Scientist: The difficulty with this site is its mixed chemistry: oily and aromatic side chains sit among many positive charges, with an acid close by. A binder has to cover the greasy part without leaving charges unpaired. The target is the protein component of ribonuclease P, from the Parcubacteria group. The binder is a nanobody, and each chain is numbered sequentially from its first residue.
Target sequence: MLNAINRLTKKRDIQAVFKKGRWQDAPFLTIKFLLSQGHASRFCFSISNKVSKLAIKRNLIKRRLRHAIRELLPQIKIGYDVVAIVKPEIIKASYQEIEQALEQALRQAGLLSC
Starting nanobody: QVQLQESGGGLVQAGGSLRLSCAASGTTISNYSMGWYRQAPGKEREFVAAISRDGPTNYADSVKGRFTISRDNAKNTVYLQMNSLKPEDTAVYYCAVIEWDIDELTVDRYWGQGTQVTVSS

In silico complex, binder last:
């Protein structure tokens, strides 16, 4: 489970990421990200009905993404606000593929420490 | 109705350079993020380079230091300068307009026709 300090929830903060943030594309997802002056990096996952009409499936994807971020947290630089926008192809992806795609996106965006 | 036309592709020897252009019509690109993608035979379309509305750029690891994305808003055109080309860069290259929906937290891509880049060894 992703701790509350790592959850990006305020509408104003999410809007700032969309207006000012840099972006990076990867398999299964696109990230938009912004250096915020906050202490911890924070994540928001957007999973639209185009990915799945079934709420149970969208919730499963969200849970997998949160778990993957938790596993990557020791490598993630602090101070970033990140919105991850999920692509429909994620429906067919394994957890390992989702974690690898998220790591790739973060690495290419320069958000990983090593 | 957005239309994107890539040009500048072709056959080049490894180590060579090409500059791709993407001319846009039906919209003013100064208000949008823009990107370059590529698709090699038998592979999925992959991200190459991004340029934000305000200028900041990002690149796939495989092209960092070799490729440069830029834009000329007066000409409504996006460029991809490709240096030190490798055979694995062989692909059809696509320009894209990136439309962010801040209210729905979604992104849409509008693709060009593509231009072939072939790098021989």
């Amino acid at each position: 489970m992703l701790n509350a300090i790592n959850r990006l929830t305020k509408k104003r903060d999410i809007q700032a990421v969309f207006k000012k943030g840099r972006w990076q594309d990867a398999p299964f997802l696109t990230i938009k990200f912004l250096l915020s002056q906050g202490h911890a990096s924070r994540f928001c996952f957007s999973i639209s009905n185009k990915v799945s009409k079934l709420a149970i499936k969208r919730n499963l994807i969200k849970r997998r993404l949160r778990h993957a971020i938790r596993e990557l947290l020791p490598q993630i630089k602090i101070g970033y606000d990140v919105v991850a926008i999920v692509k429909p192809e994620i429906i067919k992806a394994s957890y390992q593929e989702i974690e690898q795609a998220l790591e790739q996106a973060l690495r290419q965006a320069g958000l990983l420490s090593c | 109705q957005v239309q994107l036309q890539e040009s500048g592709g072709g056959l080049v020897q490894a180590g060579g350079s090409l500059r791709l252009s993407c001319a846009a019509s039906g919209t003013t690109i100064s208000n949008y993020s823009m990107g370059w993608y590529r698709q090699a035979p038998g592979k999925e379309r992959e991200f190459v380079a991004a340029i934000s509305r305000d200028g900041p750029t990002n690149y796939a690891d495989s092209v960092k230091g070799r490729f440069t994305i830029s834009r000329d808003n007066a000409k409504n055109t996006v460029y991809l300068q490709m240096n030190s080309l490798k055979p694995e860069d062989t692909a059809v290259y696509y320009c894209a307009v990136i439309e962010w929906d801040i209210d729905e937290l979604t992104v849409d891509r509008y693709w060009g026709q593509g231009t072939q880049v072939t790098v021989s060894s």

Colleague: Nothing here comes from an assay: the structures are computed, and every effect on binding is a model's prediction. In the starting model, the binder's W100, in CDR3, lies against the target's F18, W23, T30, K32 and I85. The binder's R109, also in CDR3, forms a salt bridge with the target's D25 and a hydrogen bond to its T30, though it sits close to the like-charged K87. That design is the first current lead.

Scientist: Trial 1 combines N58→L, Y59→R, L105→F and D108→H. What happens?

Colleague: The predicted effect is negative, and the lead stays. In CDR2, L58 gains contact with the target's Q24, F33 and A109, while R59 finds no steady partner. In CDR3, F105 still touches the target's I14 and F18 and adds C44 and V83, but the backbone hydrogen bond from L105 to S46 is gone. H108 stays near the target's K50, as D108 was. Perhaps losing the acid beside that lysine hurts, but four replacements came together and none can be singled out.

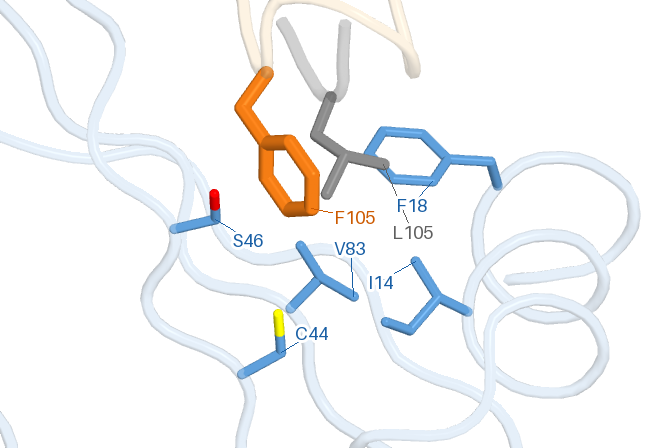
L105→F in trial 1, with the old side chain gray, the new one orange and the target's I14, F18, C44, S46 and V83 blue. Each close-up shows one of several predicted models, with close polar atoms joined by dashes; the description keeps to bonds found in a majority of the models.

Scientist: Trial 2 is a single replacement in CDR1, M34→G. How does the smallest residue do there?

Colleague: It is expected to enhance affinity, and it becomes the current lead. Yet the contacts hardly explain why: M34 only grazes the target's W23, and so does G34. Methionine is much bulkier than glycine, so relief of crowding is possible, but that is a guess.

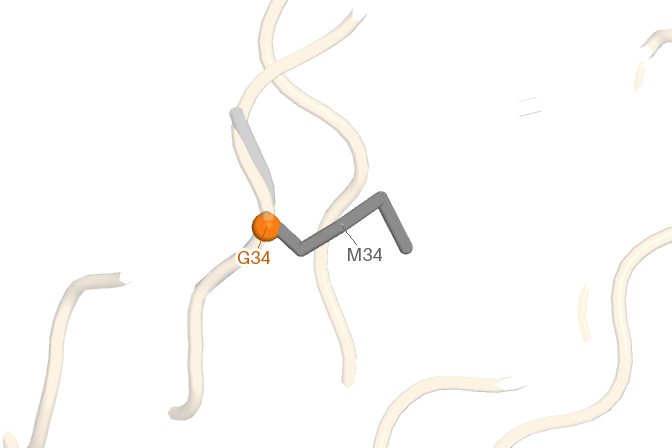
M34→G in trial 2; no target residue is close enough to be drawn.

Scientist: Trial 3 puts a small polar residue in CDR3: I102→S.

Colleague: Predicted affinity is essentially unchanged, so the lead is kept. I102 covers the target's Q15, F18 and K19, whereas S102 keeps only F18. Nearby, the binder's L105 picks up contact with S46 and gives up I14. Serine is smaller and less oily than isoleucine, so the loss of contact makes sense; it just doesn't seem to cost much.

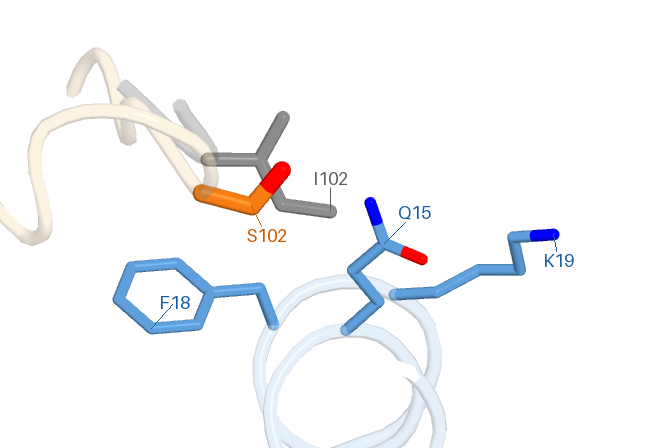
I102→S in trial 3, with the target's Q15, F18 and K19.

Scientist: Trial 4 joins N58→I, I102→T, T106→I and D108→G.

Colleague: The predicted effect is strongly negative, and the lead stands. In the lead, N58 rests on the target's R22, I102 covers Q15, F18 and K19, T106 lightly meets F18, S48 and I85, and D108 is near K50. The model can't place the variant reliably, so its new contacts are unknown. The set does remove an acid near a lysine, a possible factor, but the blame can't be divided.

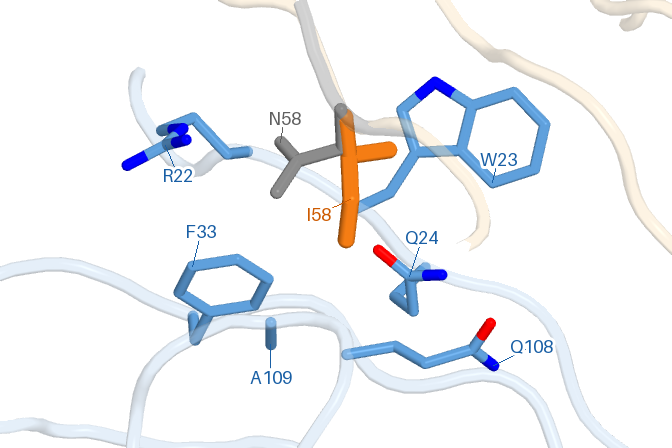
N58→I from trial 4, laid onto the earlier design's pose, with the target's R22, W23, Q24, F33, Q108 and A109.

Scientist: Trial 5 changes two CDR1 positions and two in CDR3: S33→D, G34→E, L105→P and R109→Y.

Colleague: It is expected to reduce affinity by a large margin, so it is dropped. D33 stays on the target's W23 and gains a salt bridge with K32, while E34 only brushes W23. P105 touches S46 and I85, losing I14, F18 and the backbone hydrogen bond to S46. Y109 still hydrogen-bonds to D25 and T30, but being uncharged it can't keep the salt bridge with D25. The binder's D61, in the framework, also lets go of the target's Q108. The lost charge pair is a plausible contributor, though not an isolated cause.

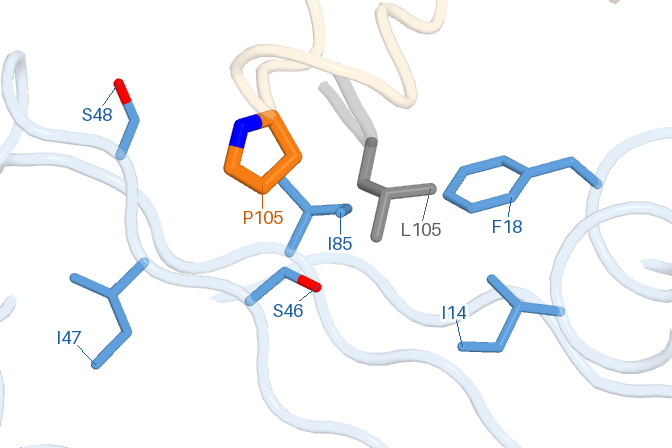
L105→P in trial 5, with the target's I14, F18, S46, I47, S48 and I85.

Scientist: Trial 6 tests that CDR3 arginine by itself: R109→G.

Colleague: Predicted affinity falls sharply, and the lead remains. This time one replacement carries the whole effect. R109 pairs with the target's D25 and hydrogen-bonds to T30; glycine has no side chain to do either. That probably matters more than any relief from the nearby K87, although the variant's own pose is too uncertain to read.

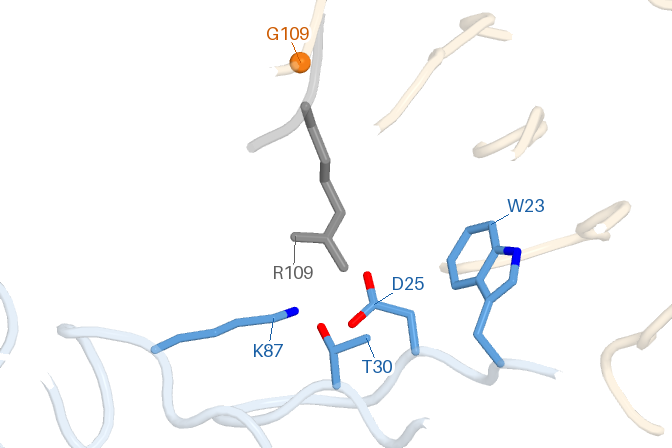
R109→G from trial 6, laid onto the earlier design's pose, with the target's W23, D25, T30 and K87.

Scientist: Trial 7 brings R53→E in CDR2 together with I98→V, I102→S and D103→E in CDR3.

Colleague: The predicted effect is positive, and all four are carried forward in a new lead. R53 merely neared the target's K19; E53 forms a salt bridge with K32. D103 had no steady partner, while the longer E103 reaches K11 in a salt bridge and Q15 in a hydrogen bond. V98 stays on W23, S102 keeps only F18, and L105 loses I14. Acids facing a basic surface are the likeliest reason, since I102→S alone changed little, but the credit remains shared.

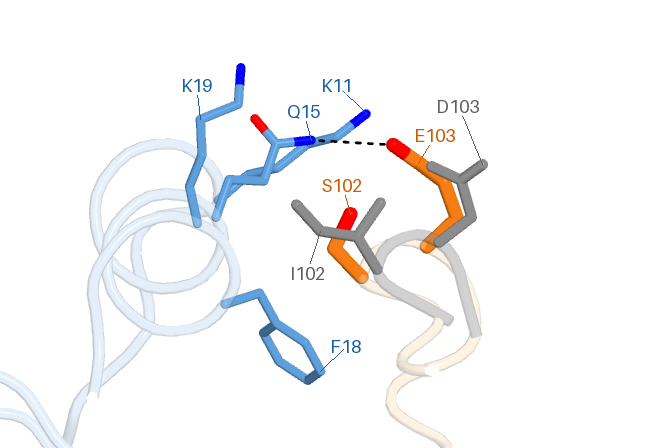
I102→S and D103→E in trial 7, with the target's K11, Q15, F18 and K19.

Scientist: Trial 8 stays in CDR3: W100→F, S102→I, V107→Y and R109→T.

Colleague: It is expected to reduce affinity greatly, and the lead holds. F100 keeps the target's F18, W23, K32 and I85 but not T30. I102 regains Q15, and Y107 adds T30 to its contact with I85. T109, however, has no steady contact at all. The binder's F47 leaves W23, and the backbone hydrogen bonds from I51 to W23 and from D61 to Q108 disappear. Losing the arginine's charge fits trial 6, but it isn't isolated here.

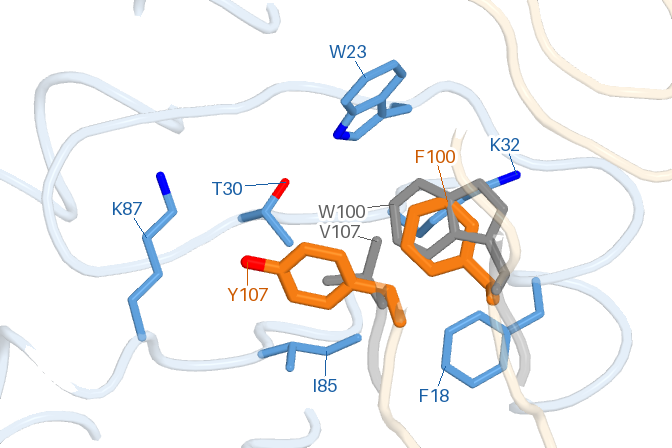
W100→F and V107→Y in trial 8, with the target's F18, W23, T30, K32, I85 and K87.

Scientist: Trial 9 takes W100→F alone. Is one aromatic as good as another?

Colleague: Not in this background: the predicted effect is negative, though milder than in trial 8, and W100 stays in the lead. F100 touches the same five target residues, F18, W23, T30, K32 and I85. The backbone hydrogen bonds from the binder's I51 to W23 and from D61 to Q108 are lost, however. Phenylalanine is smaller than tryptophan, so it may hold this surface less firmly.

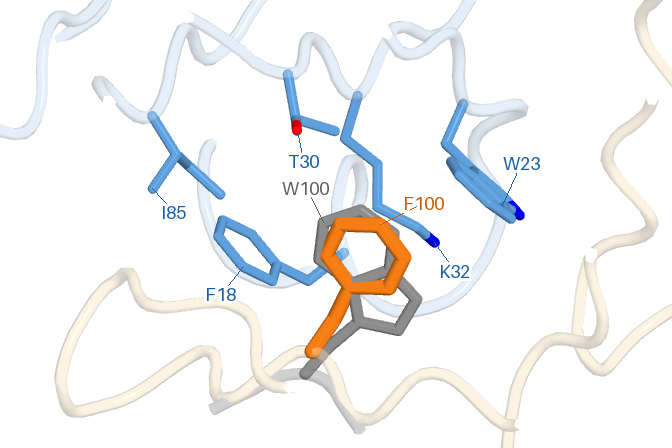
W100→F in trial 9, with the target's F18, W23, T30, K32 and I85.

Scientist: Trial 10 places an acid in CDR2, T57→D, near the target's R22.

Colleague: A large drop in affinity is predicted, and the lead is unchanged. T57 makes only slight contact with R22. Opposite charges should attract, so simple electrostatics would not foretell this result. The variant has no dependable pose, and the contacts offer no explanation.

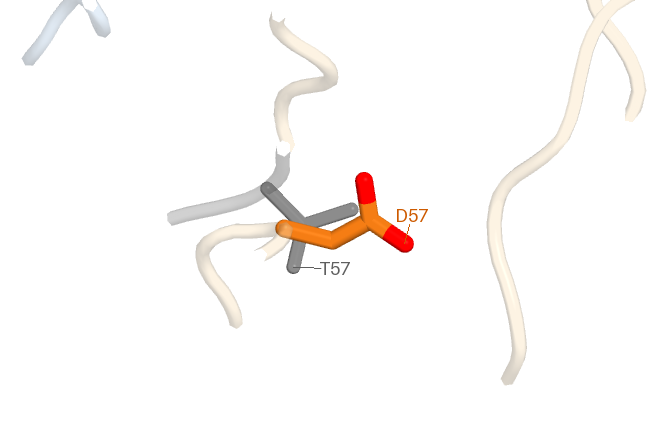
T57→D in trial 10; no target residue is close enough to be drawn.

Scientist: Trial 11 enlarges A50→Y in CDR2, with Y59→F, S102→Y and R109→K.

Colleague: The predicted effect is heavily negative, so none of these is kept. In the lead, A50 sits on the target's W23, Y59 skims Q24 and Q108, S102 meets F18, and R109 holds D25 and T30. Where they go afterwards can't be read from an unreliable pose. Lysine keeps the positive charge, so charge alone doesn't rescue the set; the bulk of Y50 against W23 may be a problem.

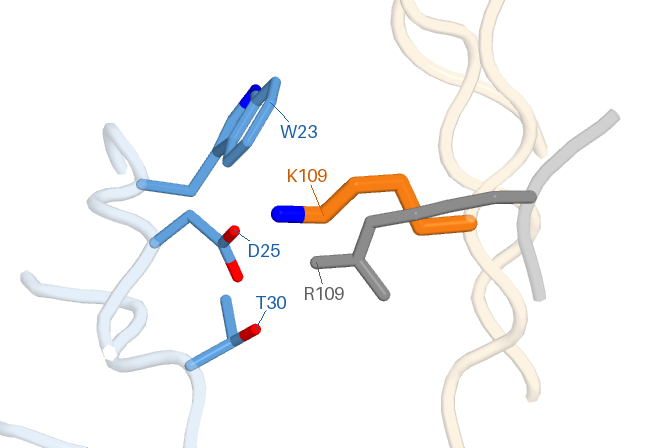
R109→K in trial 11, with the target's W23, D25 and T30.

Scientist: Trial 12 pairs W100→F with three others: S33→A in CDR1, and D54→G and P56→G in CDR2.

Colleague: It is expected to enhance affinity, and the whole set enters the current lead. A33 remains on the target's W23, and F100 keeps all five of its target contacts. G54, like D54, has no steady partner, and G56 touches R22 more lightly than P56 did. The binder's G34 gains a backbone hydrogen bond to W23 and S102 adds Q15, while S52 loses its hydrogen bond to the backbone of G21. Alanine is less polar than serine, which may suit W23. Since W100→F alone did poorly, its value seems to depend on its companions.

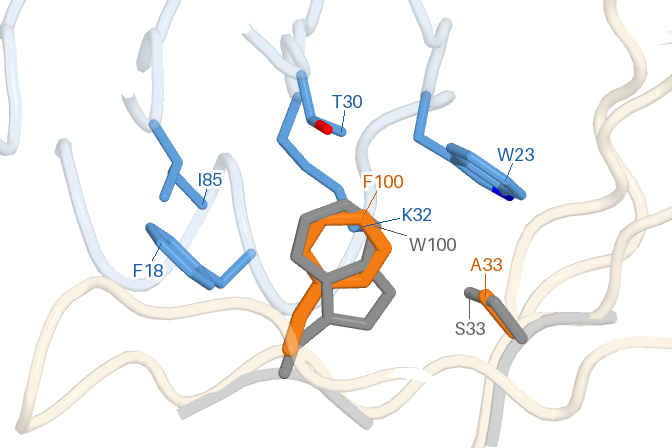
W100→F and S33→A in trial 12, with the target's F18, W23, T30, K32 and I85.

Scientist: Trial 13 makes A33→N, Y59→K, F100→S and R109→Y.

Colleague: Predicted affinity drops steeply, and the lead survives. A33 lies on the target's W23, Y59 skims Q24 and Q108, F100 covers the aromatic and oily patch, and R109 pairs with D25. Serine can't replace an aromatic ring there, nor tyrosine a positive charge, so both are suspects. No trustworthy pose shows which matters more.

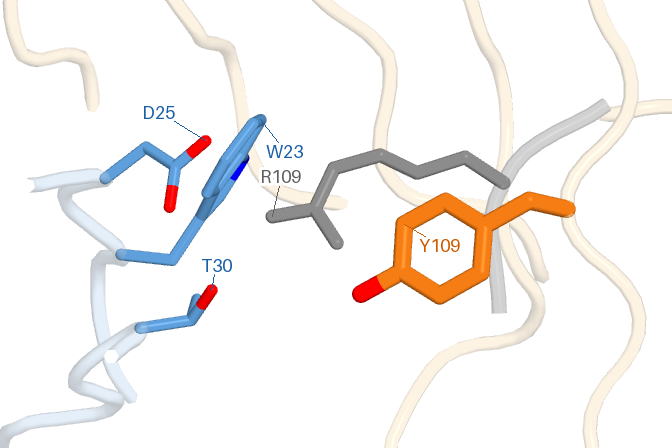
R109→Y from trial 13, laid onto the earlier design's pose, with the target's W23, D25 and T30.

Scientist: Trial 14 is Y59→N alone, at the edge of CDR2.

Colleague: It makes no real difference to predicted affinity, so the lead is retained. N59 has the same faint contact with the target's Q24 and Q108 as Y59. The neighboring N58 gains hydrogen bonds to Q24 and to the backbone of W23, yet no benefit is predicted. A position with so little contact is plausibly tolerant.

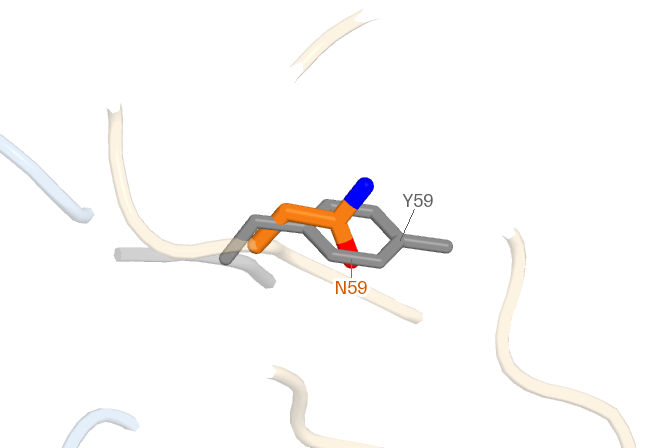
Y59→N in trial 14; no target residue is close enough to be drawn.

Scientist: Trial 15 combines G54→S in CDR2 with E99→K, S102→I and R109→T in CDR3.

Colleague: The predicted effect is negative, and the lead keeps its place. S54 approaches the target's K19 and K20, K99 contacts nothing steadily, and I102 holds the same Q15 and F18 as S102. T109 loses both D25 and T30. The binder's Y37 drops its hydrogen bond to D25, and F47 leaves W23 and D25, even as N58 gains hydrogen bonds to Q24 and the W23 backbone. Without the arginine's charge, D25 is probably poorly satisfied, though the trial doesn't isolate that.

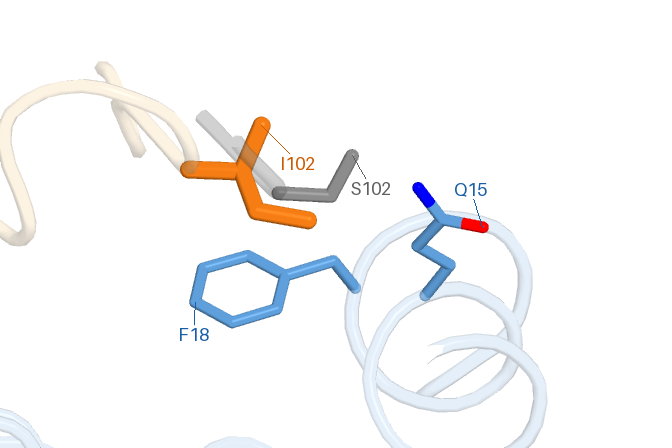
S102→I in trial 15, with the target's Q15 and F18.

Scientist: Trial 16 returns to CDR2 with N58→I alone.

Colleague: It is expected to reduce affinity severely, and it is rejected. N58 sits against the target's R22 and F33. With isoleucine, the binder shifts, and I58 lands on A26, Q104 and Q108. Y37 abandons W23 and D25 for a hydrogen bond to K87, and G34 loses its backbone hydrogen bond to W23. An oily side chain probably fits poorly beside the charged R22.

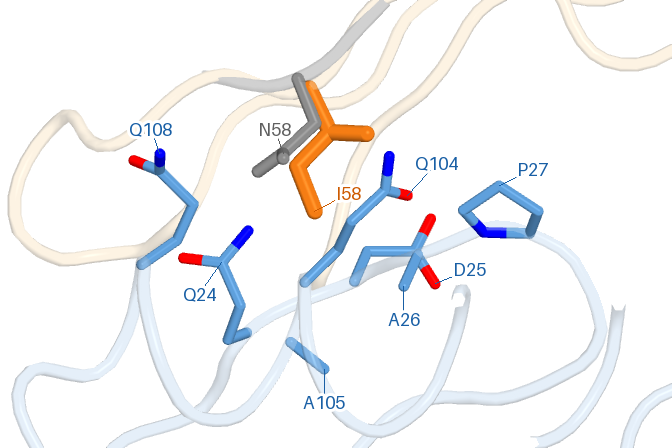
N58→I in trial 16, with the old binder laid onto the new pose and the target's Q24, D25, A26, P27, Q104, A105 and Q108.

Scientist: So which design finishes as the best?

Colleague: The lead from trial 12. It carries S33→A, M34→G, R53→E, D54→G, P56→G, I98→V, W100→F, I102→S and D103→E. Its predicted gain over the start is large, and its modelled interface is confident.
Final nanobody: QVQLQESGGGLVQAGGSLRLSCAASGTTISNYAGGWYRQAPGKEREFVAAISEGGGTNYADSVKGRFTISRDNAKNTVYLQMNSLKPEDTAVYYCAVVEFDSEELTVDRYWGQGTQVTVSS

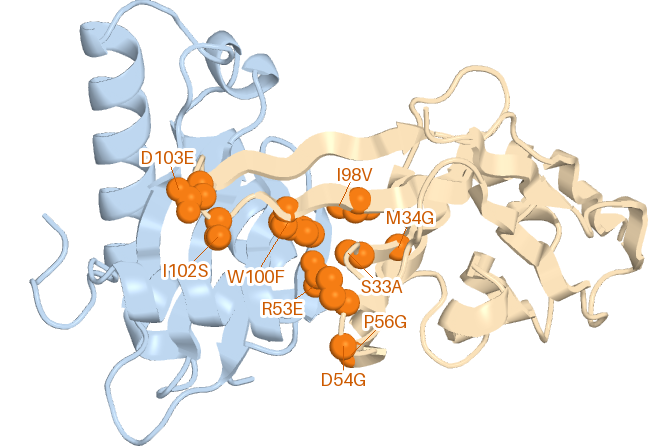
The whole final complex, target pale blue and binder pale orange, with the side chains that differ from the start as orange spheres.

Scientist: What does this target want from a binder, then?

Colleague: Above all, the predictions favor arginine at 109, facing the target's D25. Glycine alone is sharply worse there, and lysine, threonine and tyrosine appear only in losing sets.

At 100 they favor an aromatic over the target's F18, W23 and I85. Tryptophan is predicted to beat phenylalanine in the direct swap, yet phenylalanine works in the final combination. Around W23, small residues look best: glycine at 34, by a direct test, and probably alanine at 33 and 50. Leucine at 105 is the safer choice, since phenylalanine and proline were tried only in losing groups.

Acids at 53 and 103 are promising partners for the target's K32 and K11, though their predicted benefit came as part of a set. Asparagine at 58 is worth keeping, because isoleucine alone is predicted to shift the binder and cost much affinity. Aspartate at 57 is also best avoided, for reasons the contacts don't reveal.

Positions 59 and 102 seem more forgiving: asparagine at 59, and serine for isoleucine at 102, each changed little alone. The general lesson is to keep the charge pairs and the aromatic cover, and not to assume that an added contact raises predicted affinity.